Substitutions in an antibody Fv against a biotin carboxyl carrier protein

Target, the biotin carboxyl carrier protein of acetyl-CoA carboxylase from Actinomycetes: MSDVRCPLPGIFHTRPGPGKEPFVLCGDRIEAGAAIGIVEVMKQFTEIRSDVSGTVVSINVADGGTVLPGAVLIVVEED

Starting Fv, numbered sequentially along each chain: VH: QVQLQQSGAELVKPGASVKISCKASGVSFTKFRFNWVKQRPGKGLEWIGQINAGSGRTNYNGKFKGKATLTADKSSSTAYMQLSSLSSEDSAVYFCARFDLERIGPAMDYWGQGTSVTVSS VL: DIQMTQTTSSLSASLGDRVTISCRASQDIYNNLNWYQQKPDGTVKLLIYYADKLQSGVPSRFSGSGSGTDYSLTISNLEQEDIATYFCQQYNSLPFTFGGGTKLEIK

In silico complex, binder last:
Amino acid sequence: MSDVRCPLPGIFHTRPGPGKEPFVLCGDRIEAGAAIGIVEVMKQFTEIRSDVSGTVVSINVADGGTVLPGAVLIVVEED
Amino acid sequence: QVQLQQSGAELVKPGASVKISCKASGVSFTKFRFNWVKQRPGKGLEWIGQINAGSGRTNYNGKFKGKATLTADKSSSTAYMQLSSLSSEDSAVYFCARFDLERIGPAMDYWGQGTSVTVSS
Amino acid sequence: DIQMTQTTSSLSASLGDRVTISCRASQDIYNNLNWYQQKPDGTVKLLIYYADKLQSGVPSRFSGSGSGTDYSLTISNLEQEDIATYFCQQYNSLPFTFGGGTKLEIK
Repeated sequence: MSDVRCPLPGIFHTRPGPGKEPFVLCGDRIEAGAAIGIVEVMKQFTEIRSDVSGTVVSINVADGGTVLPGAVLIVVEED
Repeated sequence: QVQLQQSGAELVKPGASVKISCKASGVSFTKFRFNWVKQRPGKGLEWIGQINAGSGRTNYNGKFKGKATLTADKSSSTAYMQLSSLSSEDSAVYFCARFDLERIGPAMDYWGQGTSVTVSS
Repeated sequence: DIQMTQTTSSLSASLGDRVTISCRASQDIYNNLNWYQQKPDGTVKLLIYYADKLQSGVPSRFSGSGSGTDYSLTISNLEQEDIATYFCQQYNSLPFTFGGGTKLEIK
């Protein structure tokens, strides 16, 4: 089990835009480098990427939720 | 319109296996995941697992690993669950449900009618 | 595993009443919660998704609320067709889990 942590404070977005599919859901297989969300700070948007490959087993952030540096965003069961 | 039609009731002996089908119509089958849920009489609901109909990828509740096997047939738009080594604890109604990924909050938005499995000695 | 608790297993109310059904998660589930209705004939349908969003075709007398670990389903102006068992379900973490259900009866 590996945590993917937020590097920035801000507002977390689970989707790349309104009406778009989420970046990840529980049960998804992802590769390292895959986008898992966006952090918004003062209208600037930073894509957050996984540094591990595996299955997403937990999502620890709400869409539109406030995050701090070090917050766990998702938990991945590595291959 | 979306419909999930499950196979009929099963009466089986202990130690046997059963395979339940869930035929999807009115939907682009390979775009969805299909969940399976167990309900024993007077009990709550237990999530068994899900299968991605497009990729064939499965996720199981560890309680059902070795008991349930999920498969999907794209050509017939049918999801399957096989239950093995049946015992009295496996007597239940089993539901399939479509897991809708195209909305903000994914949910089991359409459910099959349920399949009753009775394990009798 | 995330345990979902519905402390009220059975609830009796009158037509026209407002009822609230509670659901508590053993840890934060970040609004990743759905509500389902199971009619006496066994049919199941989605009522509320993402904690507070009304599913298409569901009467507006149903509403969801809550955050963190504490969530609620409210039925206003109770009708005869609302006789059912109501389940919450989290999809925040695998395995997905359901509350034990709250059976609603009309007196």

All structures and binding effects described here were computed, not measured.

1. Light N32Q replaced a CDR-L1 asparagine that only grazed target Ile59. With this substitution in place, the Fv was predicted to bind more tightly, and the mutant became the parent sequence. Gln32 hydrogen-bonded to the Ile59 backbone, plausibly because its extra methylene let the amide reach. Several heavy-chain contacts shifted too, so that bond may not explain the whole gain.

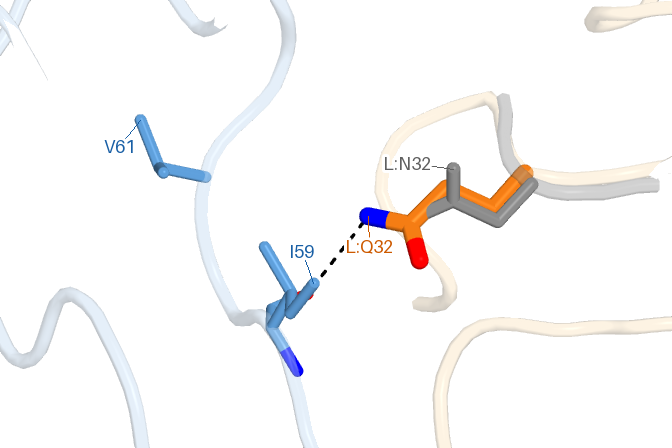
Light N32Q near target Ile59 and Val61, with the old side chain gray, the new one orange and target residues blue. Dashes in these pictures mark polar contacts in a single prediction; the text follows the consensus of the predictions, so the two can differ.

2. Heavy L101T changed a CDR-H3 leucine that lay against target Glu21 and Leu25 and hydrogen-bonded through its backbone to target Arg15. As a variant of the parent sequence, it was a stronger predicted binder and was carried forward. The smaller, polar threonine kept only the Leu25 contact, so the contacts did not explain the improvement.

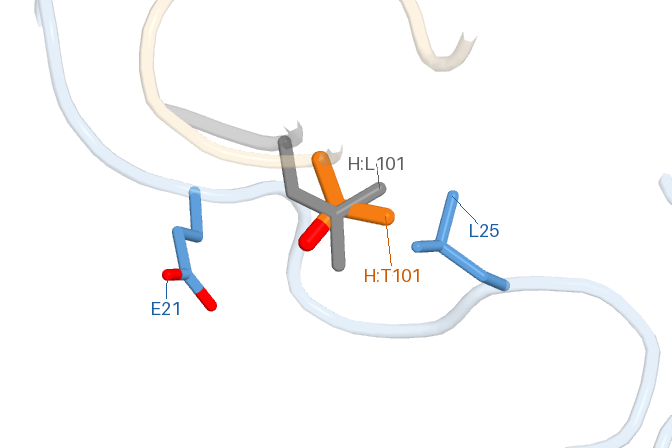
Heavy L101T with target Glu21 and Leu25.

3. Light Y30F removed the hydroxyl from a CDR-L1 tyrosine resting on target Asn60, Val61 and Ala62. For this mutant, predicted binding persisted essentially unchanged, and the parent sequence stood. Phenylalanine covered the same residues, suggesting that the ring did the useful work.

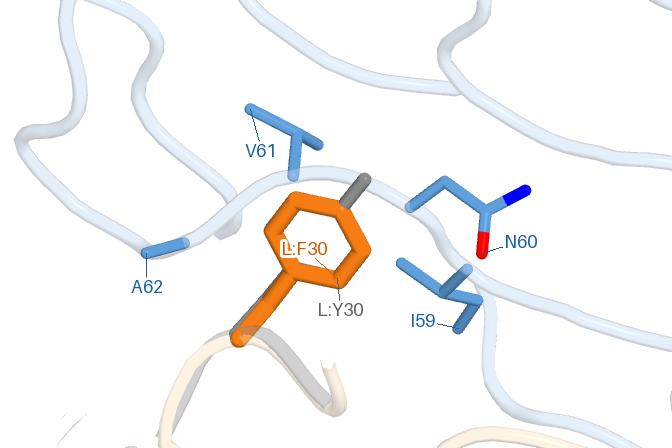
Light Y30F beside target Ile59 through Ala62.

4. Light F96V shortened a CDR-L3 side chain that pressed against target Cys26. Owing to this substitution, the modelled complex weakened greatly, and Phe96 was retained. Valine made no lasting target contact, and the hydrogen bond from light Asn92 to target Asn60 disappeared. Although hydrophobic, valine was probably too short to fill the space beside the cysteine.

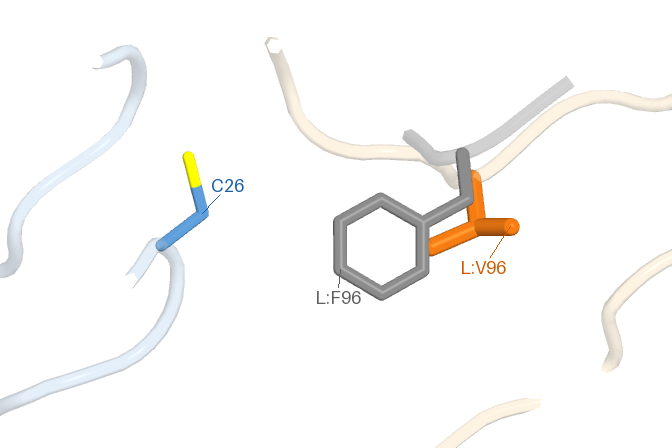
Light F96V and target Cys26.

5. Light S93G removed a CDR-L3 side chain that sat against target Ser58. Once it was made, the Fv was expected to bind more loosely, so Ser93 stayed. Glycine merely brushed target Cys26, Val57 and Ser58, and light Asn92 lost its bond to target Asn60. Both reduced packing and a more flexible loop could have contributed.

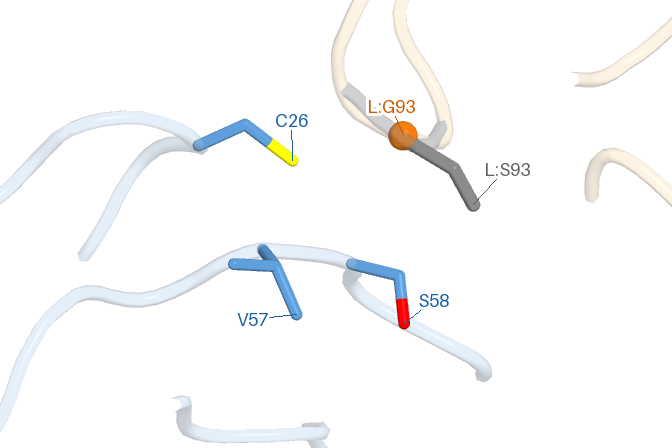
Light S93G with target Cys26, Val57 and Ser58.

6. Heavy R33N replaced a CDR-H1 arginine that formed a salt bridge with target Asp28 and leaned on target Leu25. This mutant was a weaker predicted binder than the parent sequence and was dropped. Asparagine held no persistent target contact, presumably lacking both the reach and the charge to engage Asp28. Heavy Asn59 also came away from target Gly27.

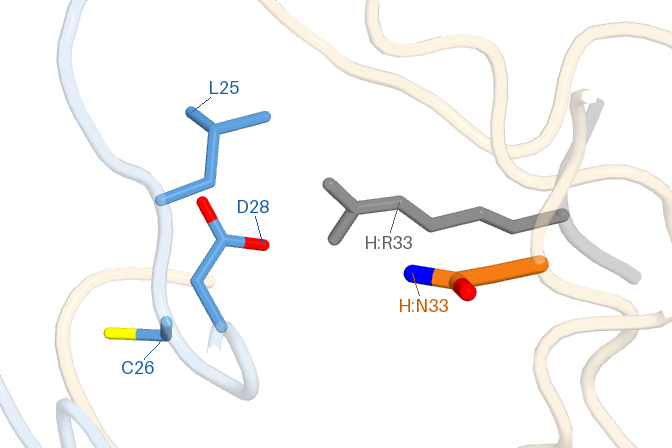
Heavy R33N near target Leu25, Cys26 and Asp28.

7. Heavy E102K reversed the charge of a CDR-H3 glutamate that touched the similarly charged target Glu21. For this mutant, computed binding remained about level, and Glu102 was kept. Lysine also lay against Glu21 but formed no salt bridge. Charge seemed to matter little here, perhaps because water screened it.

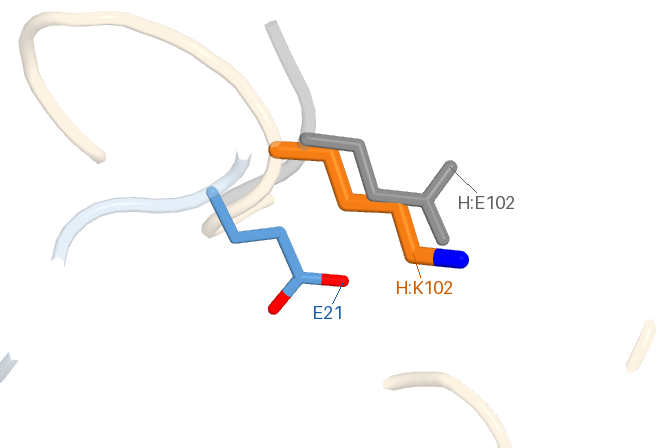
Heavy E102K beside target Glu21.

8. Light Q32L exchanged the glutamine bonded to the target Ile59 backbone for a hydrophobic residue. The substitution weakened the predicted complex sharply and was rejected. Leucine contacted Ile59 but could not hydrogen-bond through its side chain, likely leaving a polar backbone group covered without a partner. Farther away, heavy Arg57 lost its bonds to target Gly27 and Thr55.

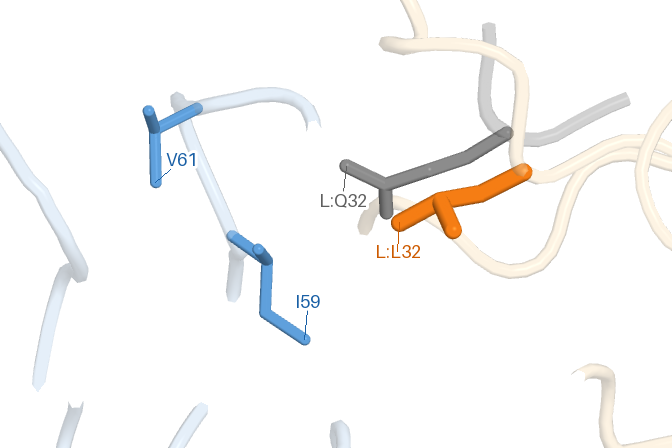
Light Q32L with target Ile59 and Val61.

9. Light Y30R put a flexible, charged side chain in place of the ring lying over target Asn60, Val61 and Ala62. With arginine there, the Fv was predicted to bind more loosely, and Tyr30 remained. Arginine touched the same residues and added a bond to the Asn60 backbone, but light Gln32 and Tyr50 lost theirs to the backbone of target Ile59 and Asp63, respectively. An aromatic ring apparently supported this neighborhood better.

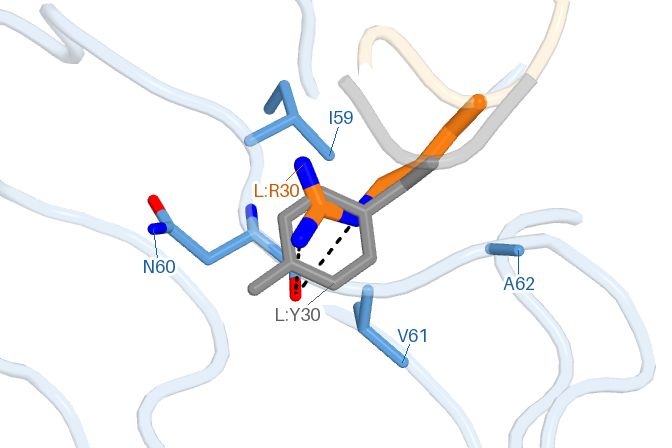
Light Y30R beside target Ile59 through Ala62.

10. Light Y91F took the hydroxyl off a CDR-L3 tyrosine in marginal contact with target Cys26. The mutant was predicted to be about as effective a binder as the parent sequence, which it did not replace. Phenylalanine was equally peripheral, and although some hydrogen bonds elsewhere rearranged, the hydroxyl appeared dispensable.

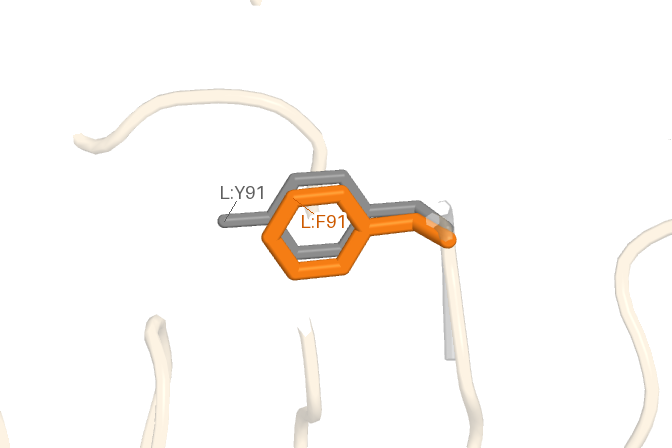
Light Y91F, with no target residue near enough to be drawn.

11. Light N92S shortened a CDR-L3 asparagine that hydrogen-bonded to target Asn60 and, through both backbone and side chain, to the target Ile59 backbone. Predicted binding improved, and this mutant became the parent sequence. Serine gave up Asn60, kept the Ile59 bonds and added one from its backbone to target Ser58, while light Gln32 settled against Ile59. A smaller polar residue may have let the loop fit this strand more closely.

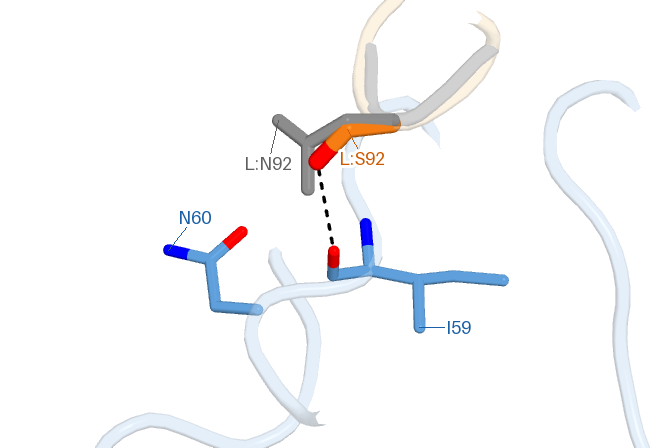
Light N92S with target Ile59 and Asn60.

12. Light S92L replaced the serine bonded to target Ser58 and Ile59 with a larger, nonpolar residue. Owing to this change, the computed complex weakened severely, so Ser92 stayed. Leucine touched Ile59 and preserved the bond between backbones, but lost the side-chain bond and the link to Ser58. Light Gln32 and heavy Ile104 also lost packing contacts. The site seemed to need a compact hydrogen-bonding side chain.

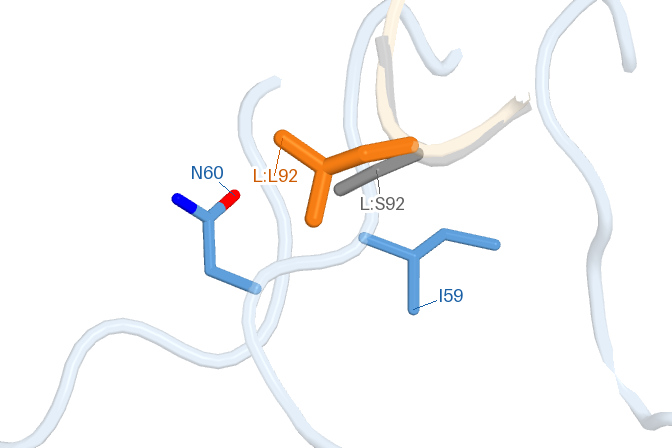
Light S92L with target Ile59 and Asn60.

13. Light Q32N restored the original asparagine where glutamine now both touched Ile59 of the target and bonded to its backbone. After this reversion, the Fv was expected to bind much as before, and Gln32 remained in the parent sequence. Asparagine only skimmed target Ile59 and Val61. Glutamine's earlier advantage thus seemed to depend on context, perhaps fading once light Ser92 secured the same strand.

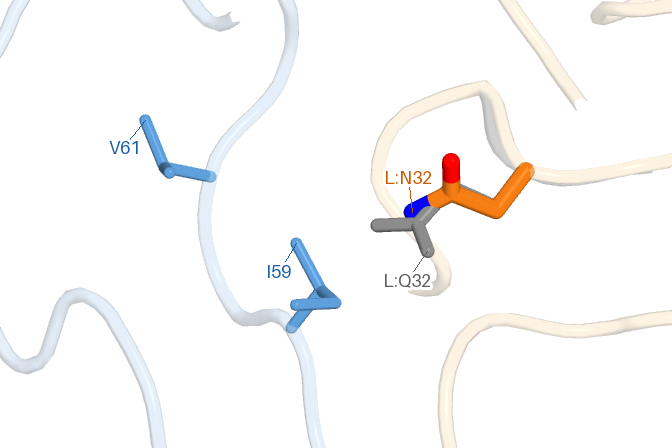
Light Q32N near target Ile59 and Val61.

14. Heavy R57P replaced a CDR-H2 arginine that hydrogen-bonded to target Thr55 and the Gly27 backbone while lying against the positively charged target Arg29. The mutant was a comparable predicted binder and was not carried forward. Proline made no stable target contact, but heavy Asn59 picked up a bond to the Gly27 backbone. That bond, along with relief of charge repulsion, may have offset the losses.

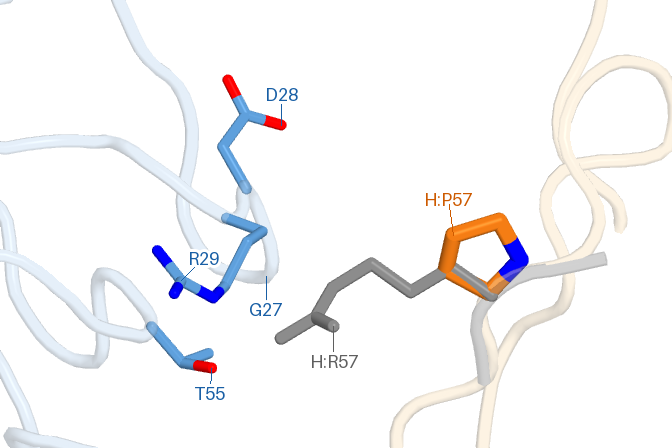
Heavy R57P with target Gly27, Asp28, Arg29 and Thr55.

15. Heavy R57K kept the positive charge at that position, where arginine met target Gly27, Arg29 and Thr55. For this mutant, modelled binding held roughly steady, leaving the parent sequence unchanged. Lysine retained the Arg29 and Thr55 contacts, and heavy Asn59 again took over at Gly27. With arginine, lysine and proline all similar, this side chain probably contributed little overall.

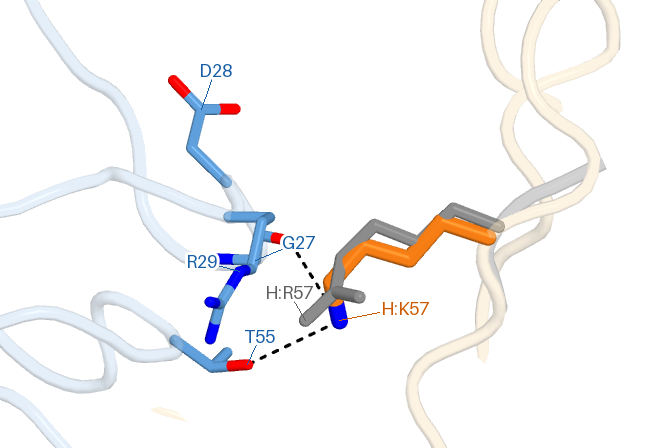
Heavy R57K with target Gly27, Asp28, Arg29 and Thr55.

16. Heavy I104N put a polar residue in place of a CDR-H3 isoleucine nestled against target Arg15 and Asp63. The predicted complex stayed about as stable, and Ile104 was kept. Asparagine made only glancing contact with them, while heavy Arg103 gained a backbone hydrogen bond to Arg15 that may have compensated.

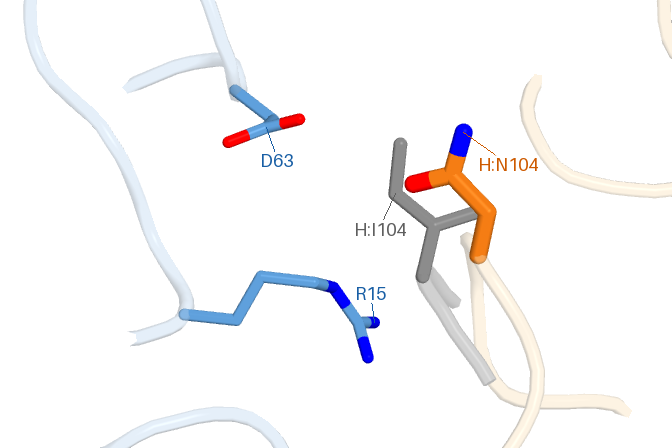
Heavy I104N near target Arg15 and Asp63.

17. Light L94V shortened a CDR-L3 leucine that fitted against target Cys26 and Val57 and bonded backbone to backbone with Val57. With valine installed, the Fv was predicted to bind more loosely, so Leu94 stayed. Those contacts survived, but light Ser92 lost its bond to target Ser58. The shorter, beta-branched side chain may have filled the site less well or nudged the loop.

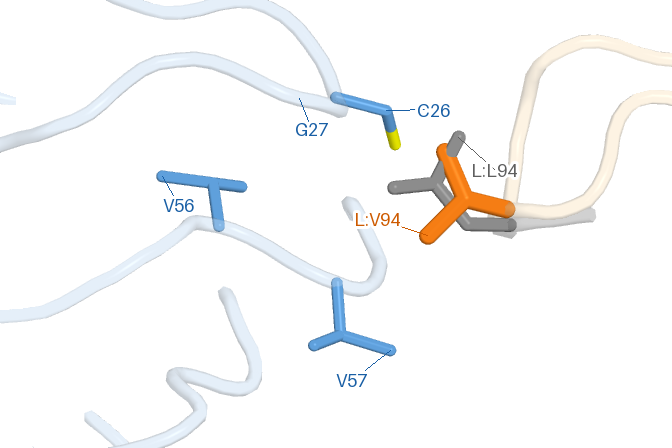
Light L94V with target Cys26, Gly27, Val56 and Val57.

The best design combined heavy L101T with light N32Q+N92S and was predicted to bind far better than the starting Fv: VH: QVQLQQSGAELVKPGASVKISCKASGVSFTKFRFNWVKQRPGKGLEWIGQINAGSGRTNYNGKFKGKATLTADKSSSTAYMQLSSLSSEDSAVYFCARFDTERIGPAMDYWGQGTSVTVSS VL: DIQMTQTTSSLSASLGDRVTISCRASQDIYNQLNWYQQKPDGTVKLLIYYADKLQSGVPSRFSGSGSGTDYSLTISNLEQEDIATYFCQQYSSLPFTFGGGTKLEIK

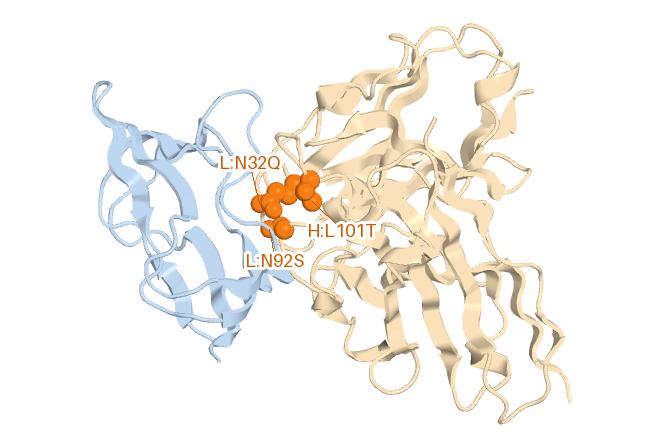
The whole final complex, with the target pale blue, the Fv pale orange and side chains that differ from the start as orange spheres.

Overall, the predictions favored a binder that hydrogen-bonded along the target's Val57 to Ile59 strand and buried neighboring Cys26. Near Ile59, they favored polar side chains: serine at light 92, and glutamine at light 32, where asparagine did about as well in the improved background. Leucine was very costly at both. At Cys26, they favored the hydrophobic bulk of light Phe96 and Leu94 over valine, and between light 92 and 94 they preferred serine to glycine.

Around this core, the predictions favored an aromatic ring over arginine at light 30, heavy Arg33 paired with target Asp28, and threonine over leucine at heavy 101. Heavy 57, 102 and 104 and light 91 tolerated the substitutions tried. The changes to avoid were shrinking the hydrophobic anchors, removing the salt bridge and putting nonpolar side chains against the Ile59 backbone.